Researcher: The target is a DUF4160 domain-containing protein, possibly a single domain of it: MVSIFEKKDPRRNWRGYDFILRPGEFAEDPNKEIHIHVIGEKGSMKVRLNPPERDKSQETDLSLSEQRKIEKFIQENLTDIKQKIKKELTNRNIKTNRPF

The starting binder is a nanobody, numbered sequentially along the chain: QVQLQESGGGLVQPGGSLRLSCAASGFDFSNYWMGWFRQAPGKEREFVAASSYEFPLTNYADSVKGRFTISTDNAKNTVYLQMNSLNSGDTAVYYCAAQDIYAPSRRRPKSYAYWGQGTQVTVSS

Here is the predicted structure of the unmutated complex.
């Protein structure tokens, strides 16, 4: 797993959430939609990026209010988040078939 | 094979303290959320506390917040529950459980893949 924000980034651990890429998921399935994991004290959620939206295939214990805050935060940082994901996948020689 | 084994239960007076231990084998628990649940006779299994070593996050049920402390020792692959200021409402079988760190819920028993056998805690007046 890879943290989207480096340890010194002020967005690291924003509101008690960690934003995580799992590069291996995309190595195993190049057709998998690009997403990140948001890990918090009450649970985790998966967020798609085009547009930023919780993946509703799994329930979460995060409140709707917190889900909306997380989605808004991702939207506000979306270009930077996508660039960090592209860099990480490129460094690992992982190719994806779905644009993001 | 993944195994979880609780220990440290027993009989204690109201206001007393106990420390529960959960030894994990067959996996590196640093990649998991470790949880404590409890079940009193005739009641459903309820969430007590959960912790992740990797993100150092914790989650406590409101009924135990301030009295119970979850902690880990990664070198021993062991999670602990320090229980202070015990009262009769804390009497239950306490279970250790594990889920991967991506699980959607820290509090739902269904989100935990591995379970110990339980250890009895009895708070008697």
């Amino acid at each position: 797993m890879v943290s989207i924000f480096e340890k010194k980034d002020p967005r690291r651990n924003w509101r008690g959430y960690d934003f995580i890429l799992r590069p291996g998921e995309f190595a195993e399935d190049p057709n998998k939609e690009i997403h990140i994991h948001v890990i918090g004290e009450k649970g985790s959620m998966k967020v798609r990026l085009n547009p930023p939206e919780r993946d509703k295939s799994q329930e979460t214990d995060l409140s709707l209010s917190e889900q909306r805050k997380i989605e808004k935060f991702i939207q506000e940082n979306l270009t930077d988040i996508k660039q960090k994901i592209k860099k990480e996948l490129t460094n690992r020689n992982i190719k994806t078939n779905r644009p993001f | 094979q993944v195994q979880l084994q609780e220990s440290g239960g027993g009989l204690v007076q109201p206001g007393g303290s106990l420390r529960l231990s959960c030894a994990a084998s067959g996996f590196d628990f640093s990649n998991y959320w470790m949880g404590w649940f409890r079940q009193a006779p005739g009641k459903e299994r309820e969430f007590v506390a959960a912790s992740s070593y990797e993100f150092p996050l914790t989650n406590y049920a409101d009924s135990v917040k301030g009295r119970f402390t979850i902690s880990t020792d990664n070198a021993k692959n062991t999670v602990y529950l320090q229980m202070n200021s015990l009262n009769s409402g804390d009497t239950a079988v306490y279970y250790c459980a594990a889920q991967d760190i991506y699980a959607p819920s820290r509090r739902r028993p269904k989100s935990y893949a591995y379970w110990g056998q339980g250890t009895q805690v009895t708070v008697s007046s």

Modeller: Every structure and outcome here is a model's prediction, and none is a laboratory measurement.

Researcher: The first trial makes two swaps in the binder's CDR3, I101L and Y102Q. What happens?

Modeller: Predicted binding is reduced, and the model cannot place the binder reliably. In the starting design, Ile101 touches the target's Met1 and hydrogen-bonds through its backbone to target Ser44, while Tyr102 lies against target Arg22, His37 and Ile39. Losing that broad ring may matter, but the swaps cannot be separated. The starting design remains the incumbent, our running best.

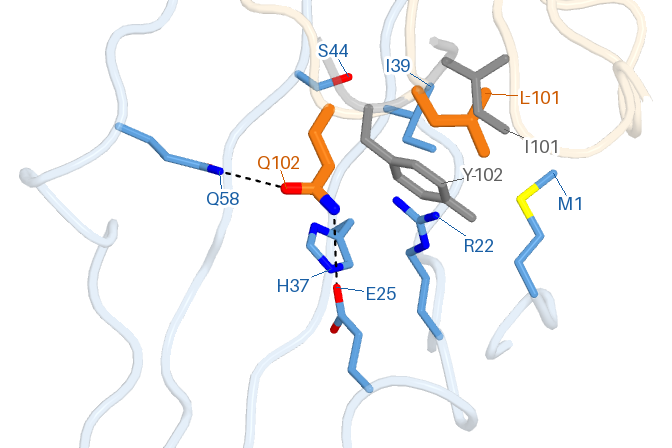
I101L and Y102Q near target Met1, Arg22, His37, Ile39 and Ser44, with old side chains gray, new ones orange and target residues blue. The close-ups each come from a single predicted structure, whose polar contacts are dashed; some don't hold up in repeat predictions, and the text doesn't count them.

Researcher: What about S111Y, further along CDR3?

Modeller: The modelled interface improves greatly. Ser111 has no lasting contact with the target, whereas tyrosine rests against the target's loop residue Glu59 and hydrogen-bonds to it. A long side chain with a polar tip apparently bridges a gap that serine cannot. This becomes the incumbent.

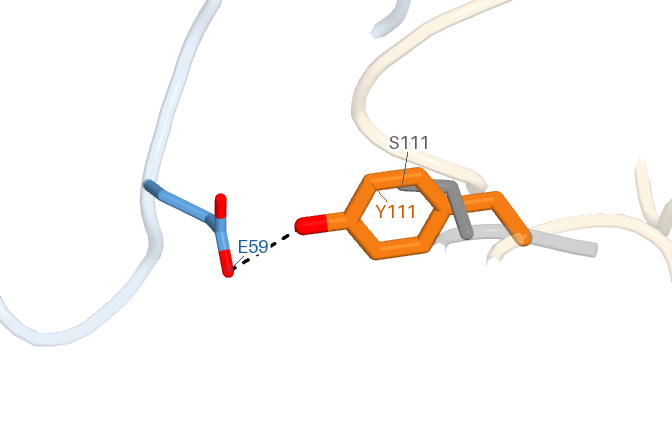
S111Y beside target Glu59.

Researcher: And S105T together with Y111S, both in CDR3?

Modeller: That design is much less likely to bind, by the model. Ser105 hydrogen-bonds to target Asp61, while threonine only touches it. Returning to Ser111 gives up the Glu59 contacts, and backbone bonds to target Ser44 rearrange. The previous trial suggests that losing Tyr111 is costly, so threonine's own share is unclear. Neither swap is kept.

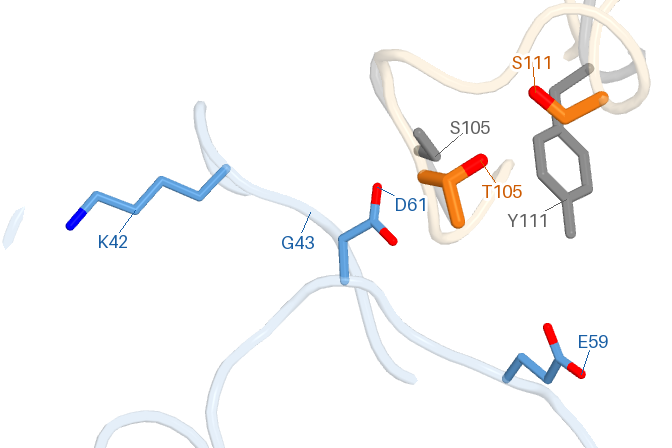
S105T and Y111S with target Lys42, Gly43, Glu59 and Asp61.

Researcher: How does Y102F fare on its own?

Modeller: Predicted binding is essentially unchanged. Phenylalanine keeps tyrosine's contacts with target Arg22, His37 and Ile39 and also reaches Met1 and Ile20. The ring seems to do the work on this partly hydrophobic patch, with little need for the hydroxyl. The incumbent keeps Tyr102.

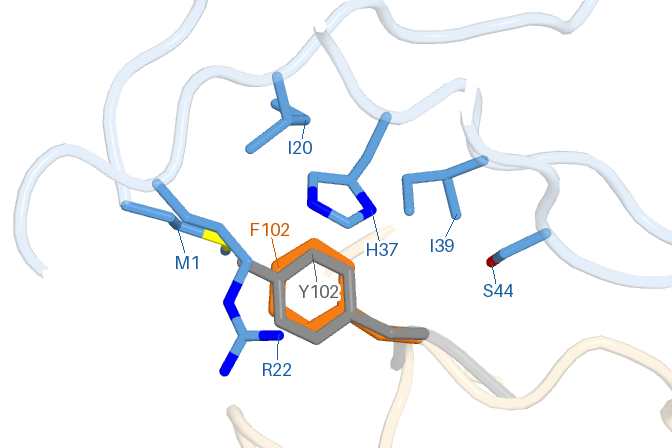
Y102F among target Met1, Ile20, Arg22, His37 and Ile39.

Researcher: What does R106D do in CDR3?

Modeller: The modelled interface deteriorates sharply, leaving no trustworthy pose. The binder's Arg106 lies along target Lys42 and Gly43 and hydrogen-bonds to Ser44 and to the backbone of Gly40 and Lys42. Aspartate is short and negative, so it probably cannot replace arginine's reach or its hydrogen-bond donors. Arg106 stays.

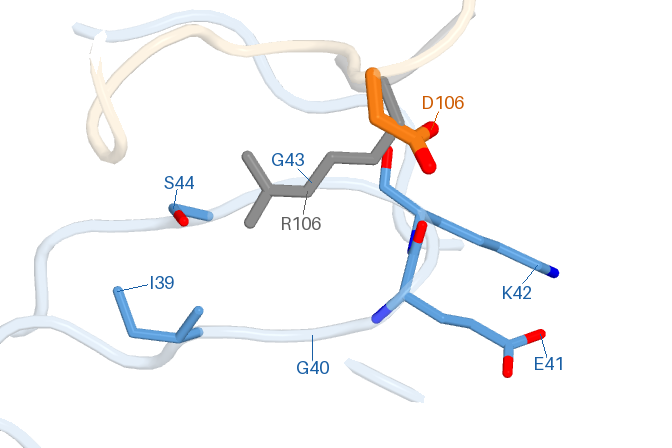
R106D laid onto the earlier design's pose, beside target Ile39 through Ser44.

Researcher: Moving to CDR2, what about N59R?

Modeller: By the model, binding becomes far less likely. The binder's Asn59 hydrogen-bonds to the backbone of target Glu41. Arginine merely leans against Glu41, with no salt bridge despite the opposite charges. CDR3 also loses backbone bonds to target Lys42 and Ser44, suggesting that the longer side chain disturbs the neighbouring fit. The swap is dropped.

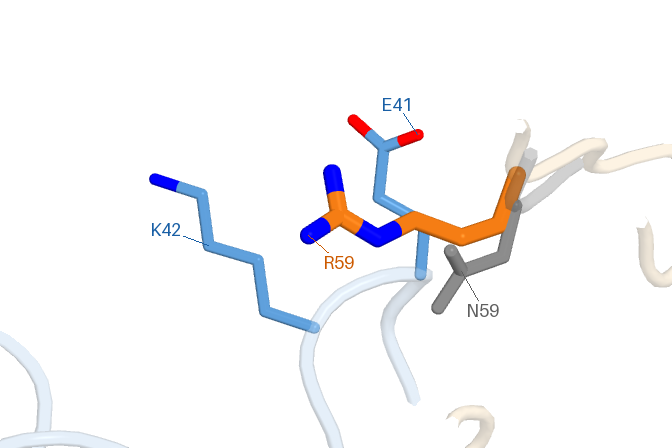
N59R next to target Glu41 and Lys42.

Researcher: Back in CDR3, how does S105W do?

Modeller: Predicted binding falls steeply, and the model finds no dependable placement. The small hydroxyl of Ser105 hydrogen-bonds to target Asp61. Tryptophan removes that hydroxyl and brings a large ring into what is probably a tight space. The incumbent stands.

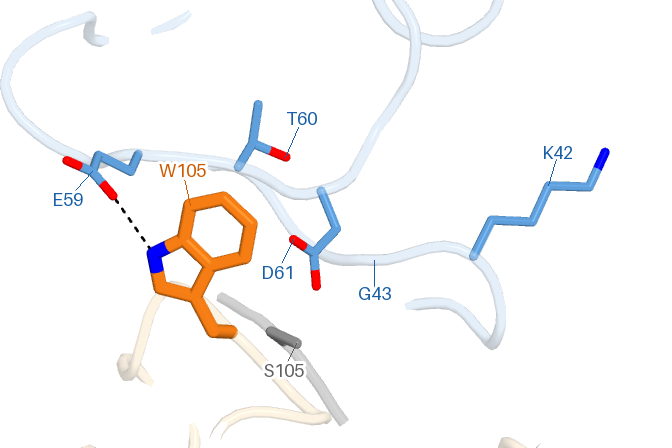
S105W with target Lys42, Gly43, Glu59, Thr60 and Asp61.

Researcher: The next trial pairs F55R in CDR2 with R108K in CDR3. What is the result?

Modeller: The pair is more likely to bind, by the model. Phe55 rests on target Met1, Asp18, Ile20 and Ile39; arginine trades those contacts for a salt bridge to Asp18, on a strand. Lys108 retains the salt bridges Arg108 makes with target Glu59 and Asp61. Meanwhile, the binder's Ile101 and Tyr102 reach Ile39 and Ile20, respectively. Neither swap can take the credit alone, and both enter the incumbent.

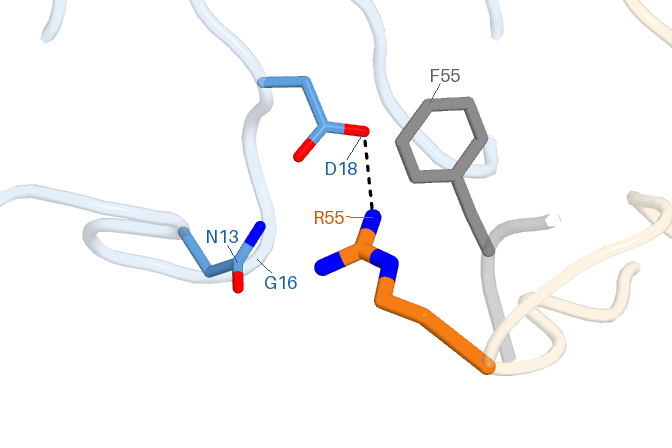
F55R near target Asn13, Gly16 and Asp18, with the old binder laid onto the new pose.

Researcher: What comes of Y102P?

Modeller: The modelled interface deteriorates severely, and the binder's position becomes uncertain. Tyr102 covers target Ile20, Arg22, His37 and Ile39. Proline offers far less surface and restricts the backbone, either of which could unsettle CDR3. It is not carried forward.

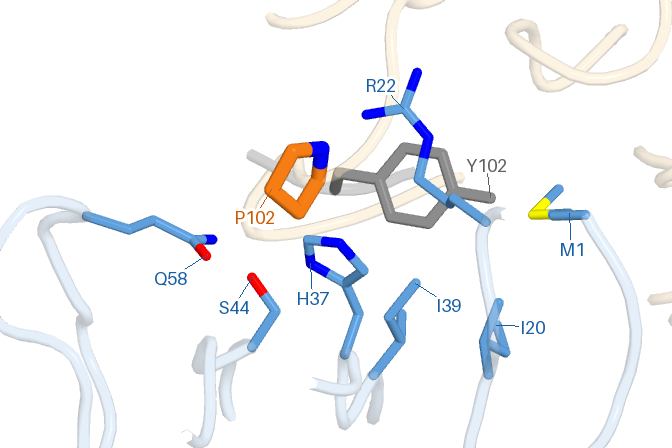
Y102P facing target Ile20, Arg22, His37 and Ile39.

Researcher: And R55H combined with S105K?

Modeller: Predicted binding is greatly reduced, with no reliable pose to inspect. Histidine, shorter and mostly neutral, is a poor substitute in Arg55's salt bridge to target Asp18. Lysine removes the hydroxyl that Ser105 offers target Asp61. The tryptophan trial makes crowding at 105 plausible, but this pair does not isolate it. Both are discarded.

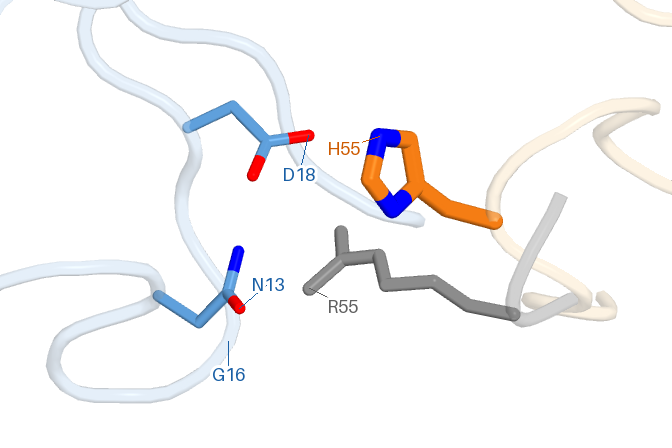
R55H laid onto the earlier design's pose, near target Asn13, Gly16 and Asp18.

Researcher: What does S105L do alone?

Modeller: The model makes it much less likely to bind. Leucine touches target Glu59, Thr60 and Asp61 but cannot make serine's hydrogen bond to Asp61. The binder also loses backbone bonds from Ile101 and Ala103 to target Ser44, and from Pro104 to Asp61. Extra bulk seems to shift the loop, so wider contact comes at the cost of precise pairing. Ser105 stays.

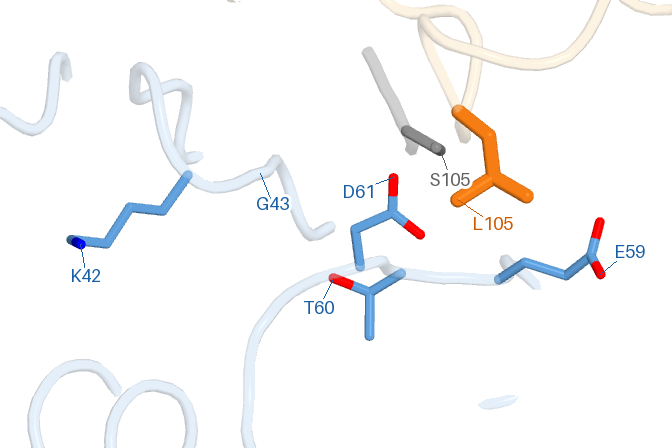
S105L alongside target Glu59, Thr60 and Asp61.

Researcher: How about R106Y?

Modeller: There is a large drop in predicted binding, and no convincing complex emerges. Tyrosine is big, but its rigid, uncharged ring presumably cannot follow arginine's path from target Gly40 to Ser44 or supply the same hydrogen bonds. The incumbent is unchanged.

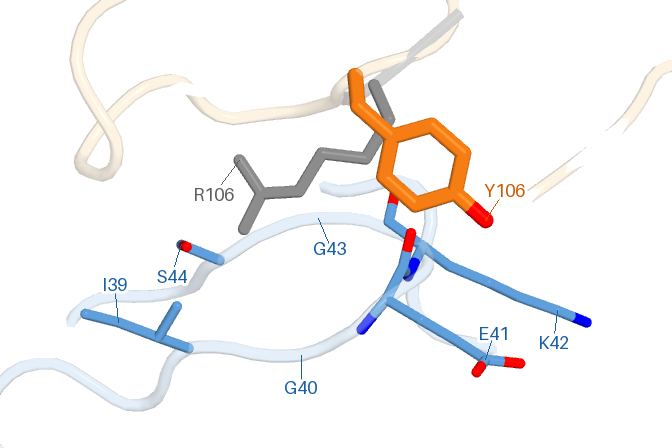
R106Y laid onto the earlier design's pose, with target Ile39 through Ser44.

Researcher: What happens with L57P in CDR2?

Modeller: The modelled interface deteriorates markedly, to the point that the pose is unresolved. The binder's Leu57 sits against target Gly40 and Glu41, where a strand gives way to a loop. Proline may lose that contact or bend CDR2 out of shape. Leu57 is retained.

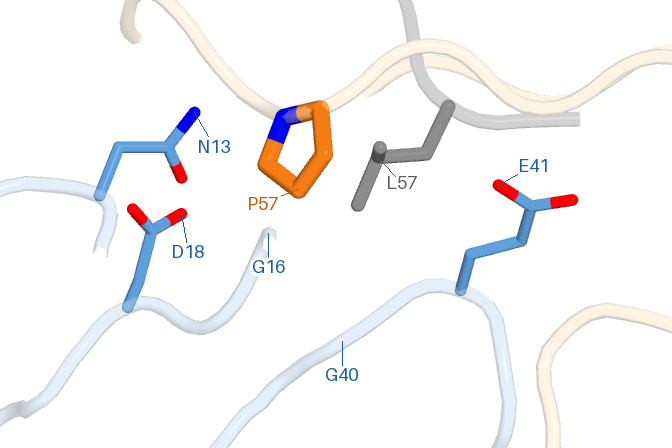
L57P near target Asp18, Gly40 and Glu41.

Researcher: And P104Q in CDR3?

Modeller: Predicted binding is improved. Pro104 holds only a backbone bond to target Asp61. Glutamine keeps it and extends against target Met45, Lys46, Arg54 and Thr60. It hydrogen-bonds to Arg54 and the backbones of Lys46 and Asp55, while its own backbone bonds to Gln58. An amide both donates and accepts hydrogen bonds, which likely suits this polar space between strand and loop.

Elsewhere, the binder's Asp100 gains a salt bridge to target Arg22, although Trp33 and Ile101 lose some contact. This is the new incumbent.

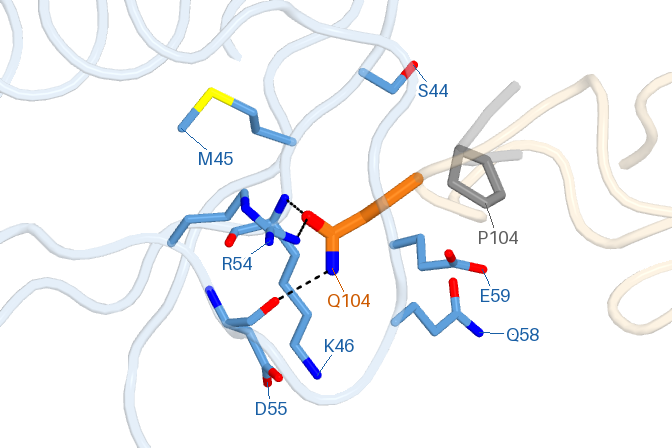
P104Q among target Met45, Lys46, Arg54, Asp55 and Gln58.

Researcher: On that background, what does R106M do?

Modeller: It leaves the design far less likely to bind, by the model, which cannot settle on a pose. Arg106 now hydrogen-bonds to target Ser44 and the backbones of Gly40, Glu41 and Gly43, and through its own backbone to Asp61. Methionine is long and flexible but has no side-chain donors, so reach alone appears insufficient. Arginine remains.

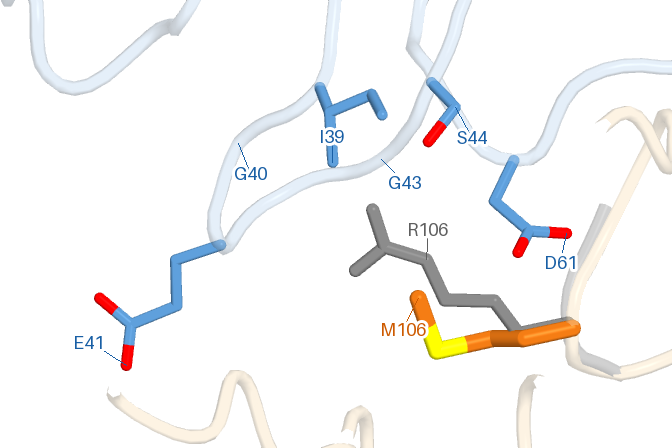
R106M laid onto the earlier design's pose, by target Gly40, Glu41, Gly43, Ser44 and Asp61.

Researcher: What about Y102F with Gln104 in place?

Modeller: Predicted binding holds about level. Either ring contacts target Met1, Ile20, Arg22, His37 and Ile39, again suggesting that the hydroxyl is dispensable. With no clear gain, the incumbent keeps tyrosine.

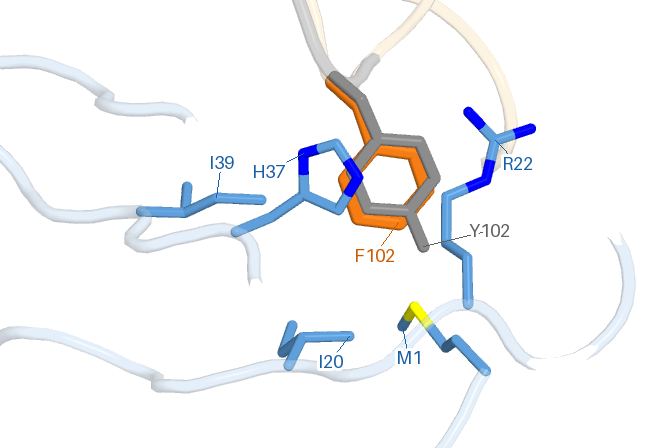
Y102F against target Met1, Ile20, Arg22, His37 and Ile39.

Researcher: And Y102V together with Y111F?

Modeller: The modelled interface deteriorates. Valine still touches target Arg22 and His37 but misses Met1, Ile20 and Ile39. Tyr111 lies against target Gln58 and hydrogen-bonds to the side chain and backbone of Glu59, whereas phenylalanine makes no stable contact. The binder's Gln104 also loses Met45 and Lys46, though its Glu54 gains a salt bridge to target Arg12. The smaller side chain and the missing hydroxyl could each contribute, and neither swap is adopted.

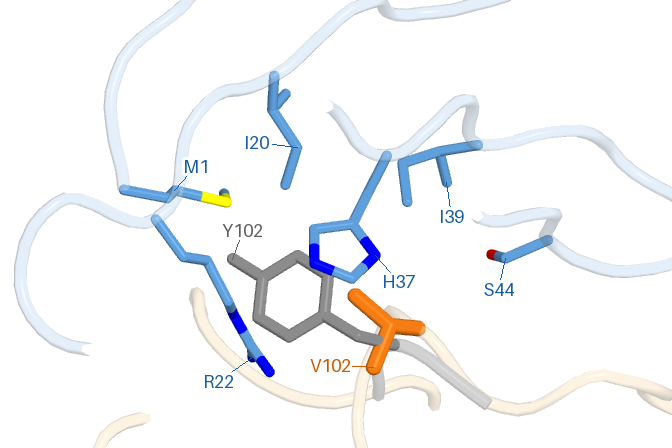
Y102V with target Met1, Ile20, Arg22, His37 and Ile39.

Researcher: In CDR2, how does R55A fare?

Modeller: Predicted binding is about the same. The salt bridge to target Asp18 disappears, and alanine makes no lasting contact in its place. That bridge therefore seems to add little here, which cautions against crediting it for the F55R and R108K gain, or blaming its loss for the R55H and S105K drop. The incumbent keeps Arg55.

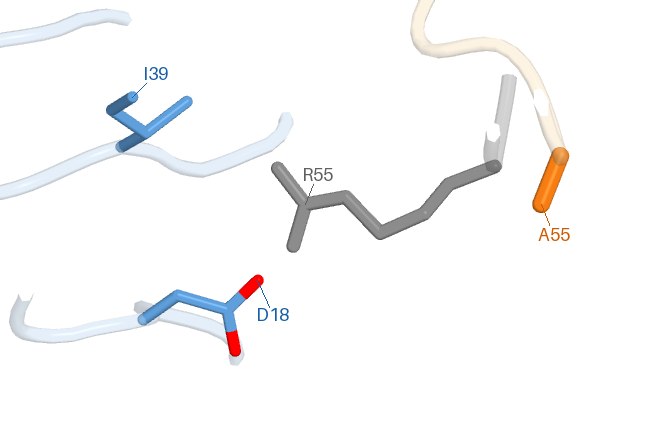
R55A near target Asp18 and Ile39.

Researcher: What does R106N do?

Modeller: By the model, the design is much less likely to bind. Arginine's hydrogen bonds along target Gly40 to Ser44 vanish, and asparagine only grazes Glu41. The binder also loses the Asn59 bond to Glu41 and the Asp100 salt bridge to Arg22. Asparagine can donate hydrogen bonds but is probably too short to deliver them here. The swap is rejected.

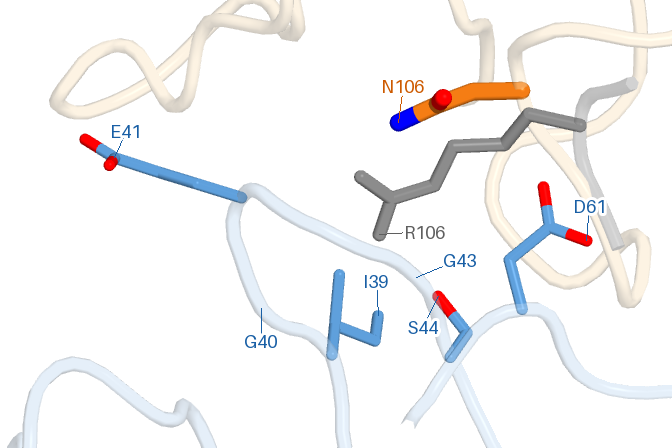
R106N beside target Gly40, Glu41, Gly43, Ser44 and Asp61.

Researcher: Which design is best overall?

Modeller: The incumbent carrying F55R, P104Q, R108K and S111Y. Its predicted binding is greatly improved over the start, and the model is confident in its interface. Its sequence is: QVQLQESGGGLVQPGGSLRLSCAASGFDFSNYWMGWFRQAPGKEREFVAASSYERPLTNYADSVKGRFTISTDNAKNTVYLQMNSLNSGDTAVYYCAAQDIYAQSRRKPKYYAYWGQGTQVTVSS

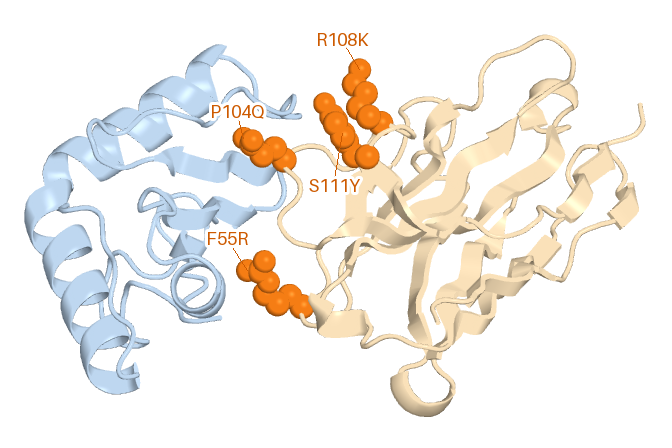
The whole final complex, with the target pale blue, the binder pale orange and side chains that differ from the start as orange spheres.

Researcher: So what does this target want from a binder?

Modeller: The predictions favor an interface carried mainly by CDR3. They favor arginine at binder position 106, apparently because it combines reach, positive charge and donors for the target's backbone from Gly40 to Gly43. Position 105 does best with a small serine bonding to target Asp61, and 104 with a glutamine reaching toward target Lys46, Arg54 and Asp55. Position 111 favors tyrosine, which hydrogen-bonds to target Glu59, while 102 takes either tyrosine or phenylalanine over the target patch around Ile20, His37 and Ile39.

In CDR2, the predictions favor keeping Leu57 and Asn59 against target Gly40 and Glu41, while position 55 accepts arginine or alanine. They disfavor replacing Arg106, adding bulk at 105, putting proline at 57 or 102, and placing arginine at 59. An opposite charge nearby does not ensure a better modelled interface; the side chain also has to fit without disturbing CDR3's backbone bonds to the target.